An antibody Fv against a MerR family transcriptional regulator

The binder covers a largely helical surface of a MerR family DNA-binding transcriptional regulator from Planctomycetota, along with neighboring loops. The structures and binding effects described here all come from prediction, and none is measured.

Target sequence: MLGLEAFVRVKQAAAMLGVSPNTIRAWGADGKIPEYRHPVNNYRLYKLADLEKLLRQLEKSVSRISPTERRPKSR

Starting Fv: VH: QVQLVQSGGGLVKPGGSLRLSCAASGFTFSKQRMSWIRQAPGKGLEWVSDIYQDGNKKEYADFVKGRLTISRDNVKNSMYLHMNSLRVEDTAVYYCARFFIGFDVWGQGTLVTVSA VL: EIVMTQSPGTLSLSPGETATLSCRASQMIEFNFVAWYQQRRGQAPRLLIYGASNRYTDTPDRFRGSGSGTDFILTISRLEPEDFAVYYCQYFYSPPLTFGQGTKLEIK

Modelled complex:
């Protein structure tokens, strides 16, 4: 169904993830997040679902790089 | 894993003050916008306030104007709601939540009761 | 300010039935920034649907969001006992972040 997908532009994606707009553009260019183009004005667009997946991946990385908290038995 | 744990709350008389706390773990707190939402007994959800990632920008609902102050400490991974000049109609469960694609992570709620 | 109006106020159904909950916005919502939450008695709300139609993590696939513009629907197929709760829709873009009044889904 047309219009069901929720997209955001670069500035909003950046604000949602707490990074700069240039970081979002770089992630789109590197394929870290899928990037779409608006059919009329060619703006970069990002799906909310893809941003959700990326945030979950970043959260896992934060847990692994906490050097003062090691839990050898927690798998 | 990703978790918000709340503390504070209690019973106060009209005109009184309280400070609510919300401690975050399992995500990069300093990169996430945070919010307070409240719910009066038997009523619906009502947005109260937001605070942006660095604490420099804040938003408040009209009904709290000048009485509530939101703040955050990104070193302690904690957010606060300082409540002043409390009224009986401020009686509610107060939730902290992460502001992302929705309020996707919620604290357990803290009851504030304002009663003579 | 965008006002979100839910209907019905209360919906009485039996397990196994399908629930249809409506949420109407007072103006057109671009980019479908509508969220749906479930609140079971005595618990904090939990996010079910974001962006009108995306299921959040651990939302069962019997929950389906749809709609665009001003009219949004939450459909819950094959109702289970734990689904009898209060449901809120929400405009989720810019303050004020208004919630609907809620729809209570109760056992008939």
């Amino acid at each position: 169904m047309l219009g069901l997908e929720a997209f955001v532009r670069v500035k909003q994606a950046a604000a949602m993830l707490g990074v700069s707009p240039n970081t979002i553009r770089a992630w789109g260019a590197d394929g870290k997040i899928p990037e779409y183009r608006h059919p009329v004005n060619n703006y970069r667009l990002y799906k909310l679902a893809d941003l959700e997946k990326l945030l979950r991946q970043l959260e896992k990385s934060v847990s692994r790089i906490s050097p003062t908290e090691r839990r050898p038995k927690s798998r | 894993q990703v978790q918000l744990v709340q503390s504070g709350g209690g019973l106060v008389k009209p005109g009184g003050s309280l400070r609510l706390s919300c401690a975050a773990s399992g995500f990069t707190f300093s990169k996430q916008r945070m919010s307070w939402i409240r719910q009066a007994p038997g009523k619906g959800l009502e947005w109260v306030s937001d605070i942006y990632q660095d604490g420099n920008k804040k938003e408040y609902a009209d009904f709290v104007k000048g009485r509530l102050t939101i703040s955050r400490d990104n070193v302690k991974n904690s957010m606060y709601l300082h409540m002043n000049s409390l009224r009986v109609e401020d009686t509610a469960v107060y939730y902290c939540a992460r502001f992302f694609i929705g309020f996707d992570v919620w604290g357990q709620g803290t009851l504030v009761t304002v009663s003579a | 300010e965008i006002v979100m109006t839910q209907s019905p106020g209360t919906l009485s159904l039996s397990p196994g039935e399908t629930a249809t909950l409506s949420c109407r916005a007072s103006q057109m919502i671009e980019f479908n920034f509508v969220a749906w939450y479930q609140q079971r008695r005595g618990q904090a709300p939990r996010l079910l649907i974001y962006g009108a139609s995306n299921r959040y993590t651990d939302t069962p696939d019997r929950f389906r969001g749809s709609g665009s513009g001003t009219d949004f629907i939450l459909t819950i197929s094959r109702l289970e006992p734990e689904d009898f709760a209060v449901y809120y829709c929400q405009y989720f873009y810019s303050p004020p972040l208004t919630f609907g009044q809620g729809t209570k889904l109760e056992i008939k």

The prefixes H: and L: mark the binder's heavy and light chains, target residues have no prefix, and each chain is numbered sequentially. In the starting design, H:Phe100 of CDR-H3 lies against Met16, Leu17, Leu51, Glu52 and Leu55, while H:Arg98 forms a salt bridge with Glu59. The light chain covers Leu48, Glu52, Arg56 and the N-terminal stretch. Each mutant is made from the working design, the best so far, and compared with it.

The first mutant has arginine in place of H:Gly26, tyrosine in place of L:Phe33 and tryptophan in place of L:Thr57, and predicted binding is improved. The tyrosine in CDR-L1 keeps Leu48, trades Val8 for Ala6 and adds a hydrogen bond to the Phe7 backbone, plausibly through its hydroxyl. The tryptophan in CDR-L2 rests on Arg56 without threonine's hydrogen bond to it, and bonds to Glu52 through its own backbone. The arginine only grazes Glu59 and Val62. All three changes enter the working design.

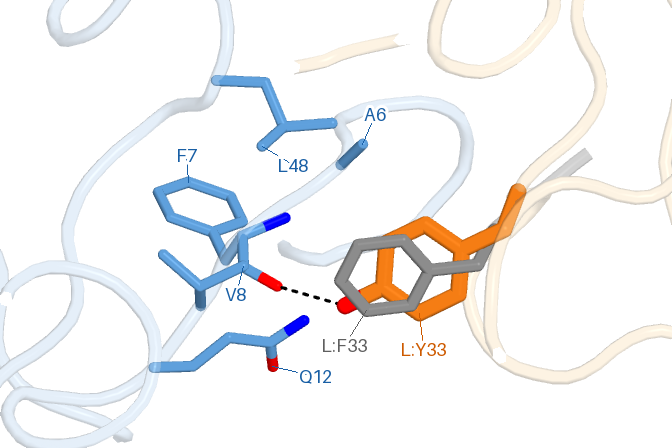
Tyrosine in place of L:Phe33 near Ala6, Phe7 and Leu48, with the old side chain gray, the new one orange and target residues blue. Throughout, dashed lines are the polar contacts of just the one model drawn; the text goes by what most predictions agree on, which may be fewer bonds.

With isoleucine in place of L:Tyr50 and aspartate in place of L:Trp57, predicted affinity falls sharply. No reliable pose emerges. The framework tyrosine covers Leu48 and Ala49 and hydrogen-bonds to Glu52, a bond isoleucine's side chain cannot make. Aspartate may also be repelled by Glu52.

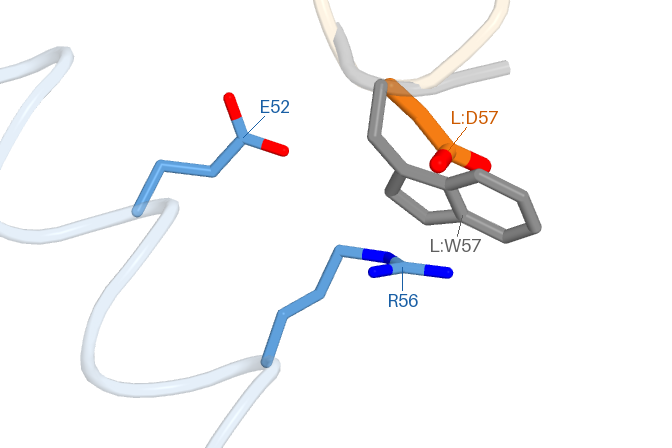
Aspartate in place of L:Trp57, overlaid on the earlier pose beside Glu52 and Arg56.

Alanine in place of L:Tyr50 with tryptophan in place of L:Tyr93 is strongly disfavored by the calculation. The binder's placement is uncertain. Since L:Tyr93 in CDR-L3 only brushes Gln12, removing the ring and hydroxyl of L:Tyr50 seems the likelier cause.

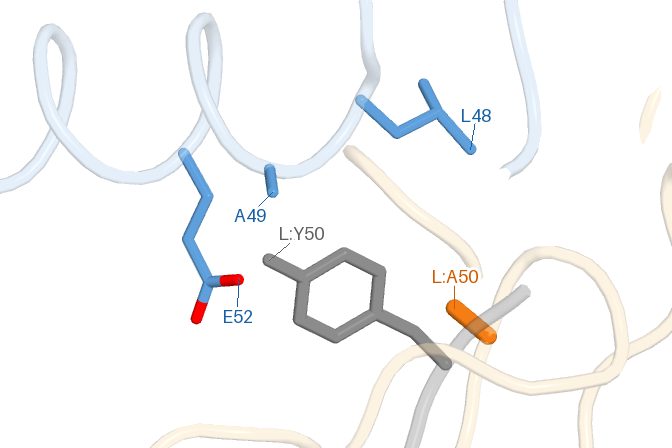
Alanine in place of L:Tyr50, with Leu48, Ala49 and Glu52.

Leucine in place of H:Lys31 and serine in place of L:Trp57 make predicted binding much weaker. The lysine in CDR-H1 normally lies against Gly18, and the tryptophan against Arg56. Serine offers far less packing surface, but without a dependable pose the cause stays open.

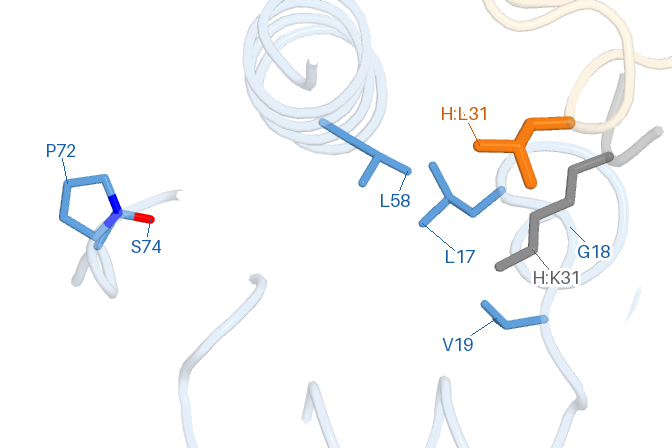
Leucine in place of H:Lys31, near Leu17, Gly18 and Val19.

Given isoleucine in place of H:Thr28 and valine in place of H:Ile101, the next mutant ranks higher. Isoleucine packs against Val62, which threonine scarcely reaches, and the smaller valine in CDR-H3 retains Leu48 and Glu52. Added nonpolar contact may help, although the L:Trp57 backbone bond to Glu52 disappears. Both changes are carried forward.

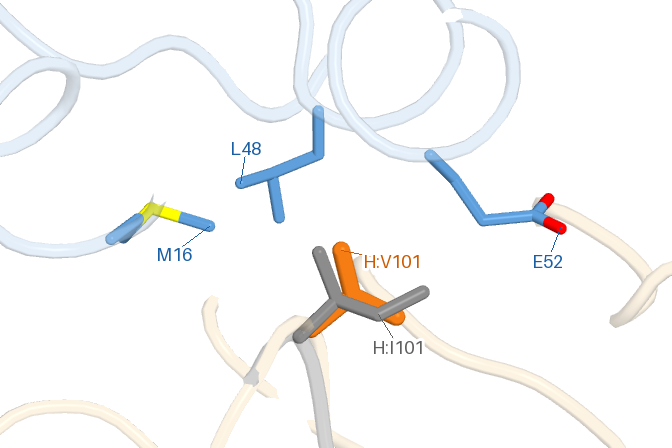
Valine in place of H:Ile101, with Met16, Leu48 and Glu52.

Predicted binding is reduced by tyrosine in place of H:Phe100 together with arginine in place of L:Asn32. The new residues hydrogen-bond to the backbones of Leu51 and Leu4, respectively. However, the ring loses Glu52, L:Tyr50 loses its bond to Glu52, L:Tyr33 leaves Leu48 and H:Lys31 leaves Gly18. The new bonds apparently do not repay these losses.

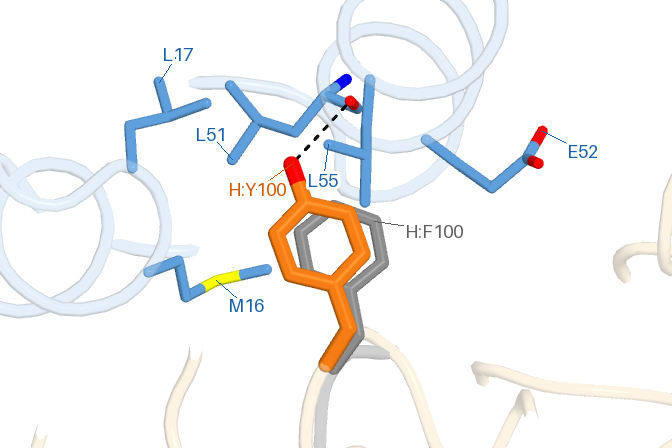
Tyrosine in place of H:Phe100, among Met16, Leu17, Leu51, Glu52 and Leu55.

A mutant with methionine in place of H:Phe100 and tryptophan in place of L:Phe31 ranks far lower. Its pose is unresolved. Flexible methionine may fill the nonpolar patch less well than a flat ring, and tryptophan adds bulk where phenylalanine only skims Leu2, Ala6 and Phe7.

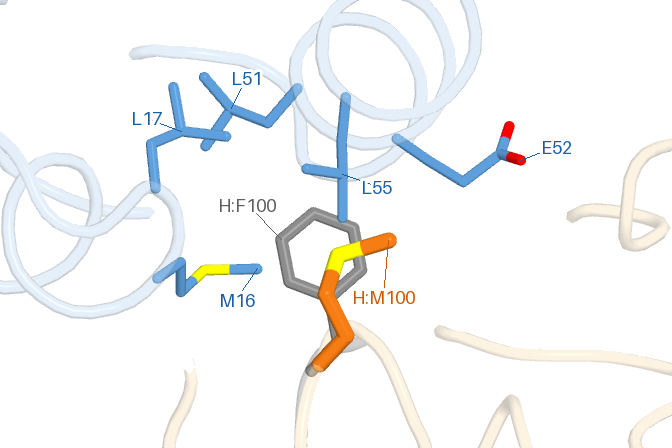
Methionine in place of H:Phe100, with Met16, Leu17, Leu51 and Leu55.

For methionine in place of H:Lys31, aspartate in place of H:Gln32 and isoleucine in place of H:Gln53, predicted affinity drops steeply. No pose can be trusted. Isoleucine cannot reproduce the glutamine side chain's hydrogen bonding, so the link from CDR-H2 to the Ala15 backbone is probably lost. Aspartate also brings charge near the nonpolar Met16 and Leu55.

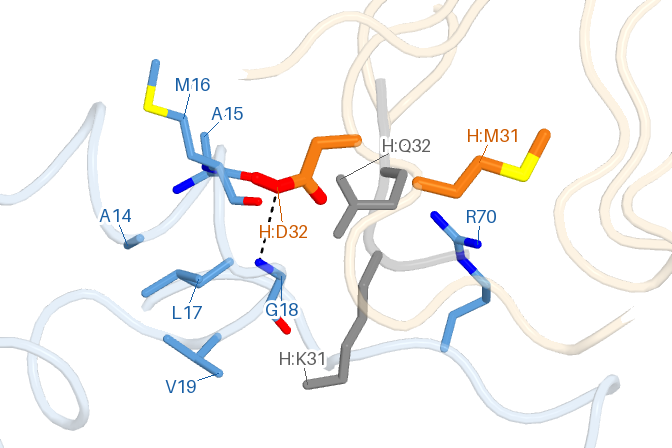
Methionine in place of H:Lys31 and aspartate in place of H:Gln32, near Ala15, Met16, Leu17 and Gly18.

The calculation heavily disfavors histidine in place of H:Arg98 combined with asparagine in place of L:Tyr93. The model settles on no clear arrangement. Histidine is shorter than arginine and mostly uncharged, so it is unlikely to sustain the salt bridge with Glu59.

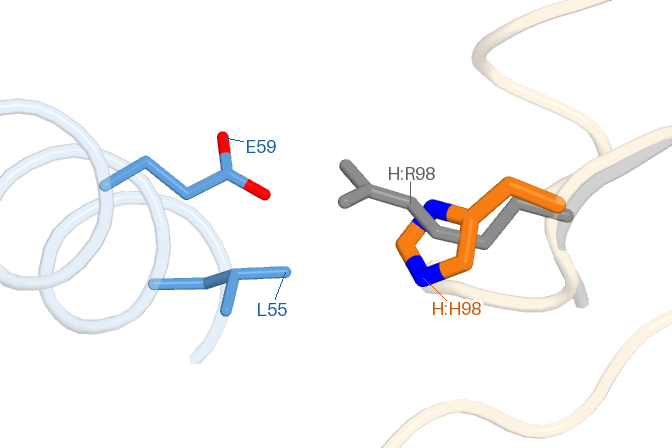
Histidine in place of H:Arg98, superimposed on the earlier pose near Leu55 and Glu59.

Serine in place of H:Phe100 and tryptophan in place of L:Tyr33 leave predicted binding greatly reduced. Serine only grazes Met16 and Leu55, giving up the ring's broad contact. Tryptophan packs against Val8, Met16 and Leu48 but lacks the Phe7 bond. The binder shifts, H:Phe27 leaves Glu59 and L:Tyr50 loses its Glu52 bond, so extra light-chain packing does not appear to compensate.

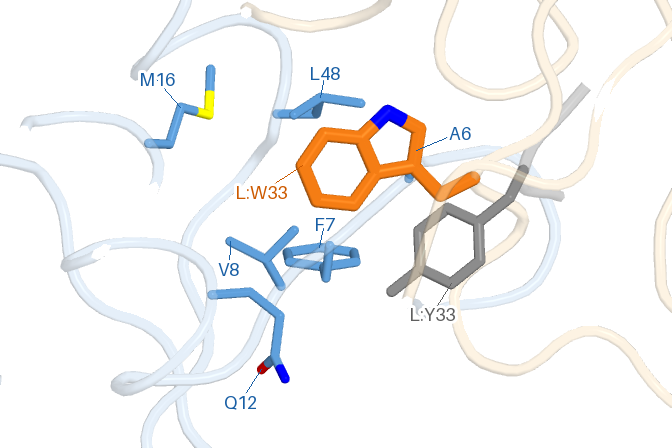
Tryptophan in place of L:Tyr33, with Phe7, Val8, Met16 and Leu48.

When glutamine in place of H:Lys31 accompanies isoleucine in place of H:Arg98, predicted binding is far weaker. The complex is poorly defined. Both changes remove positive charge, and isoleucine cannot form a salt bridge with Glu59, which is a plausible cause.

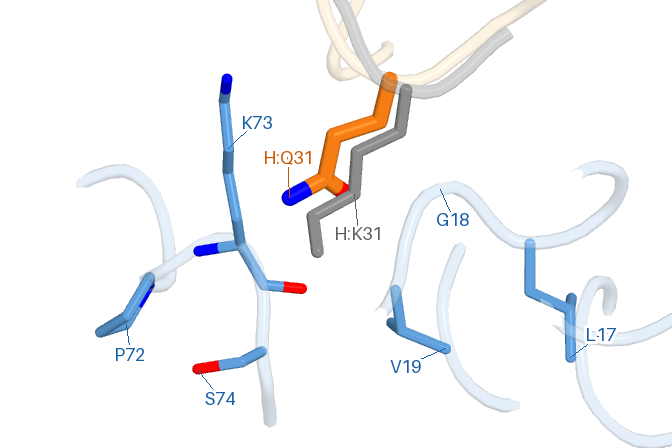
Glutamine in place of H:Lys31, set onto the earlier pose near Leu17, Gly18 and Val19.

Tryptophan in place of H:Phe100, methionine in place of L:Tyr50 and methionine in place of L:Gly51 rank much lower together. No convincing pose results. Larger side chains could crowd the nonpolar patch and the space by Ala6 and Leu48, while the hydroxyl available to Glu52 is gone.

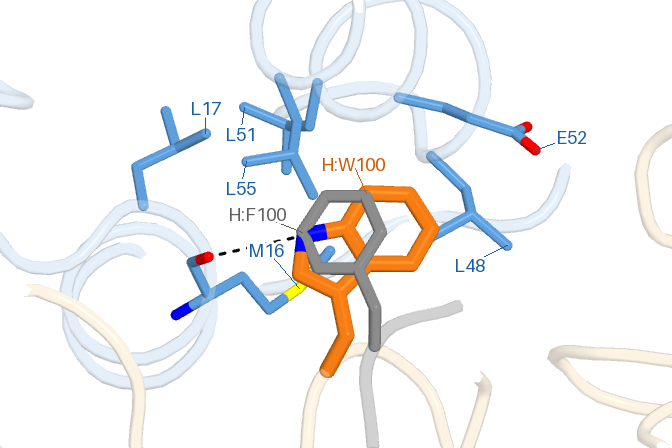
Tryptophan in place of H:Phe100, among Met16, Leu17, Leu48, Leu51 and Leu55.

With leucine in place of H:Lys31 and phenylalanine in place of L:Trp57, predicted affinity falls a long way. Phenylalanine still rests on Arg56, but leucine makes only glancing contact around Gly18. The pose moves, bringing H:Gln53 against Gly18 and breaking the bond from L:Tyr50 to Glu52. Both mutants with this leucine fare poorly, though both also lack the tryptophan.

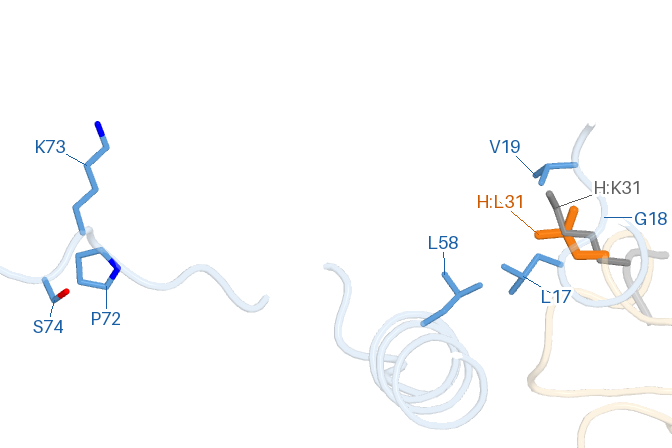
Leucine in place of H:Lys31, with Leu17, Gly18, Val19 and Leu58.

Leucine in place of H:Phe100, serine in place of L:Phe31 and leucine in place of L:Tyr50 are strongly disfavored by the calculation. The binding mode is undetermined. The leucines preserve nonpolar character, but probably cannot match the rings' broad faces, and leucine has no hydroxyl for Glu52.

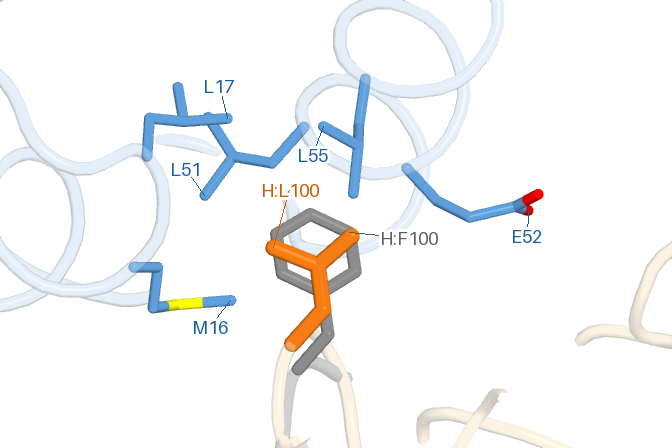
Leucine in place of H:Phe100, overlaid on the earlier pose with Met16, Leu17, Leu51 and Leu55.

For alanine in place of H:Ile28 and arginine in place of L:Tyr93, predicted binding is stronger. Neither new residue touches the target consistently, so their own contacts do not explain the gain. The binder shifts, with L:Phe31 packing against Glu5 and Ala6, and L:Asn32 against Ala6. L:Asn32 now also meets Leu48 and bonds to the Phe7 backbone. L:Tyr33 gives up those partners and bonds to Gln12, and H:Val101 leaves Leu48. Both changes join the working design.

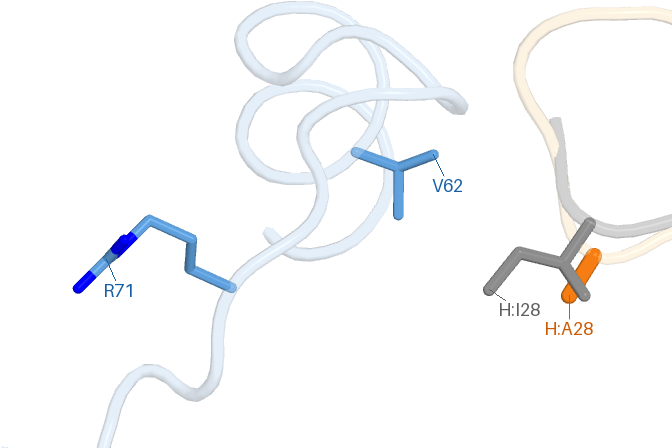
Alanine in place of H:Ile28, with Val62 and Arg71.

Isoleucine in place of H:Phe100 with glutamine in place of L:Asn32 greatly reduces predicted binding. Isoleucine keeps only Met16 and Leu55, and the longer glutamine keeps Ala6 but loses Leu48 and the Phe7 bond. The bonds from L:Tyr33 to Gln12 and L:Tyr50 to Glu52 also vanish, suggesting that shape matters even when chemistry is similar.

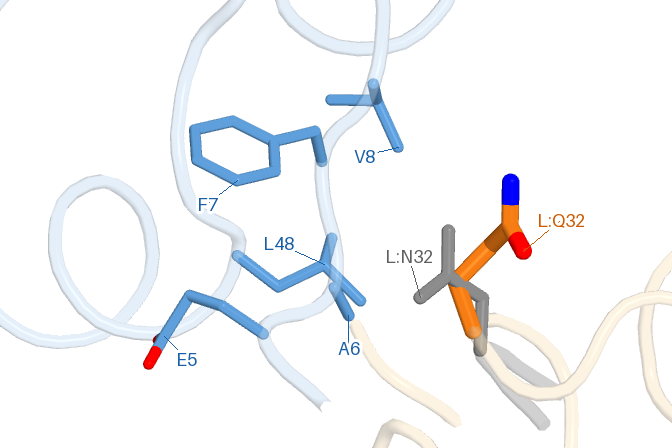
Glutamine in place of L:Asn32, near Ala6, Phe7 and Leu48.

A mutant carrying leucine in place of L:Tyr33 and threonine in place of L:Trp57 ranks far lower. Leucine exchanges the Gln12 bond for packing against Leu48, and L:Phe31 moves from Glu5 and Ala6 to Phe7. Threonine regains its original bonds to Glu52 and Arg56, which apparently do not offset the disturbed CDR-L1 or the missing ring on Arg56.

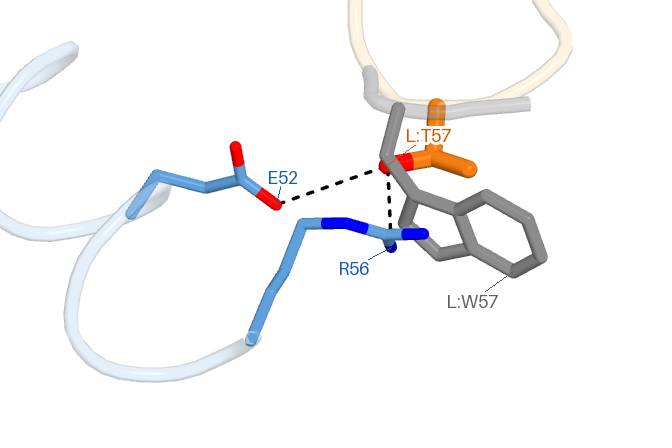
Threonine in place of L:Trp57, with Glu52 and Arg56.

Predicted affinity falls markedly with tyrosine in place of H:Phe100, asparagine in place of L:Tyr33 and aspartate in place of L:Tyr56. No credible pose is obtained. Aspartate replaces a CDR-L2 ring lying against Glu52 and may repel it, while the shorter asparagine may not reach Gln12.

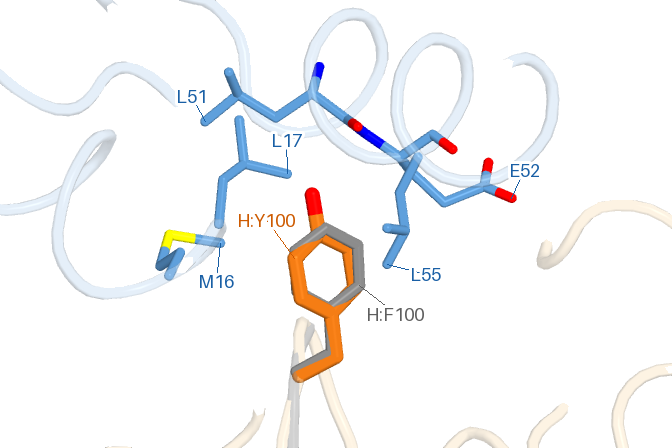
Tyrosine in place of H:Phe100, superimposed on the earlier pose with Met16, Leu17, Leu51, Glu52 and Leu55.

The best design carries H:Arg26, which now packs against Ser63, together with H:Ala28, H:Val101, L:Tyr33, L:Trp57 and L:Arg93. Its predicted binding is much stronger than that of the starting design, and its interface is modelled with confidence.

Final Fv: VH: QVQLVQSGGGLVKPGGSLRLSCAASRFAFSKQRMSWIRQAPGKGLEWVSDIYQDGNKKEYADFVKGRLTISRDNVKNSMYLHMNSLRVEDTAVYYCARFFVGFDVWGQGTLVTVSA VL: EIVMTQSPGTLSLSPGETATLSCRASQMIEFNYVAWYQQRRGQAPRLLIYGASNRYWDTPDRFRGSGSGTDFILTISRLEPEDFAVYYCQYFRSPPLTFGQGTKLEIK

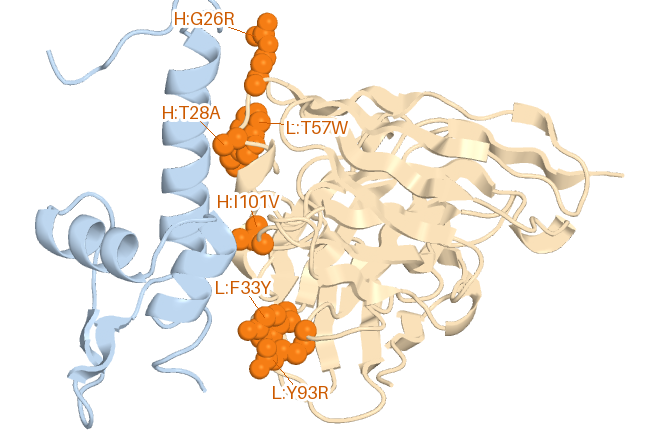
The whole final complex, with the target pale blue, the binder pale orange and side chains that differ from the start as orange spheres.

Because every mutant combines changes, the preferences of single positions are inferences. The predictions favor phenylalanine at H:100 on the patch formed by Met16, Leu17, Leu51 and Leu55, arginine at H:98 opposite Glu59, and tyrosine at L:50 to cover Leu48 and Ala49 and bond to Glu52. Around this core, they favor lysine at H:31 against Gly18, glutamine at H:53 for the Ala15 backbone, tyrosine at L:56 against Glu52 and tryptophan at L:57 on Arg56. In CDR-L1, they favor asparagine at L:32 and tyrosine at L:33 as hydrogen-bond partners for the Phe7 backbone and Gln12. The peripheral positions H:26, H:28 and L:93 appear more tolerant, and H:101 accepts a smaller branched side chain. The calculations argue against resizing the H:100 ring or making it polar, removing the charge facing Glu59, giving up the L:Tyr50 bond to Glu52, or placing acidic side chains near Glu52.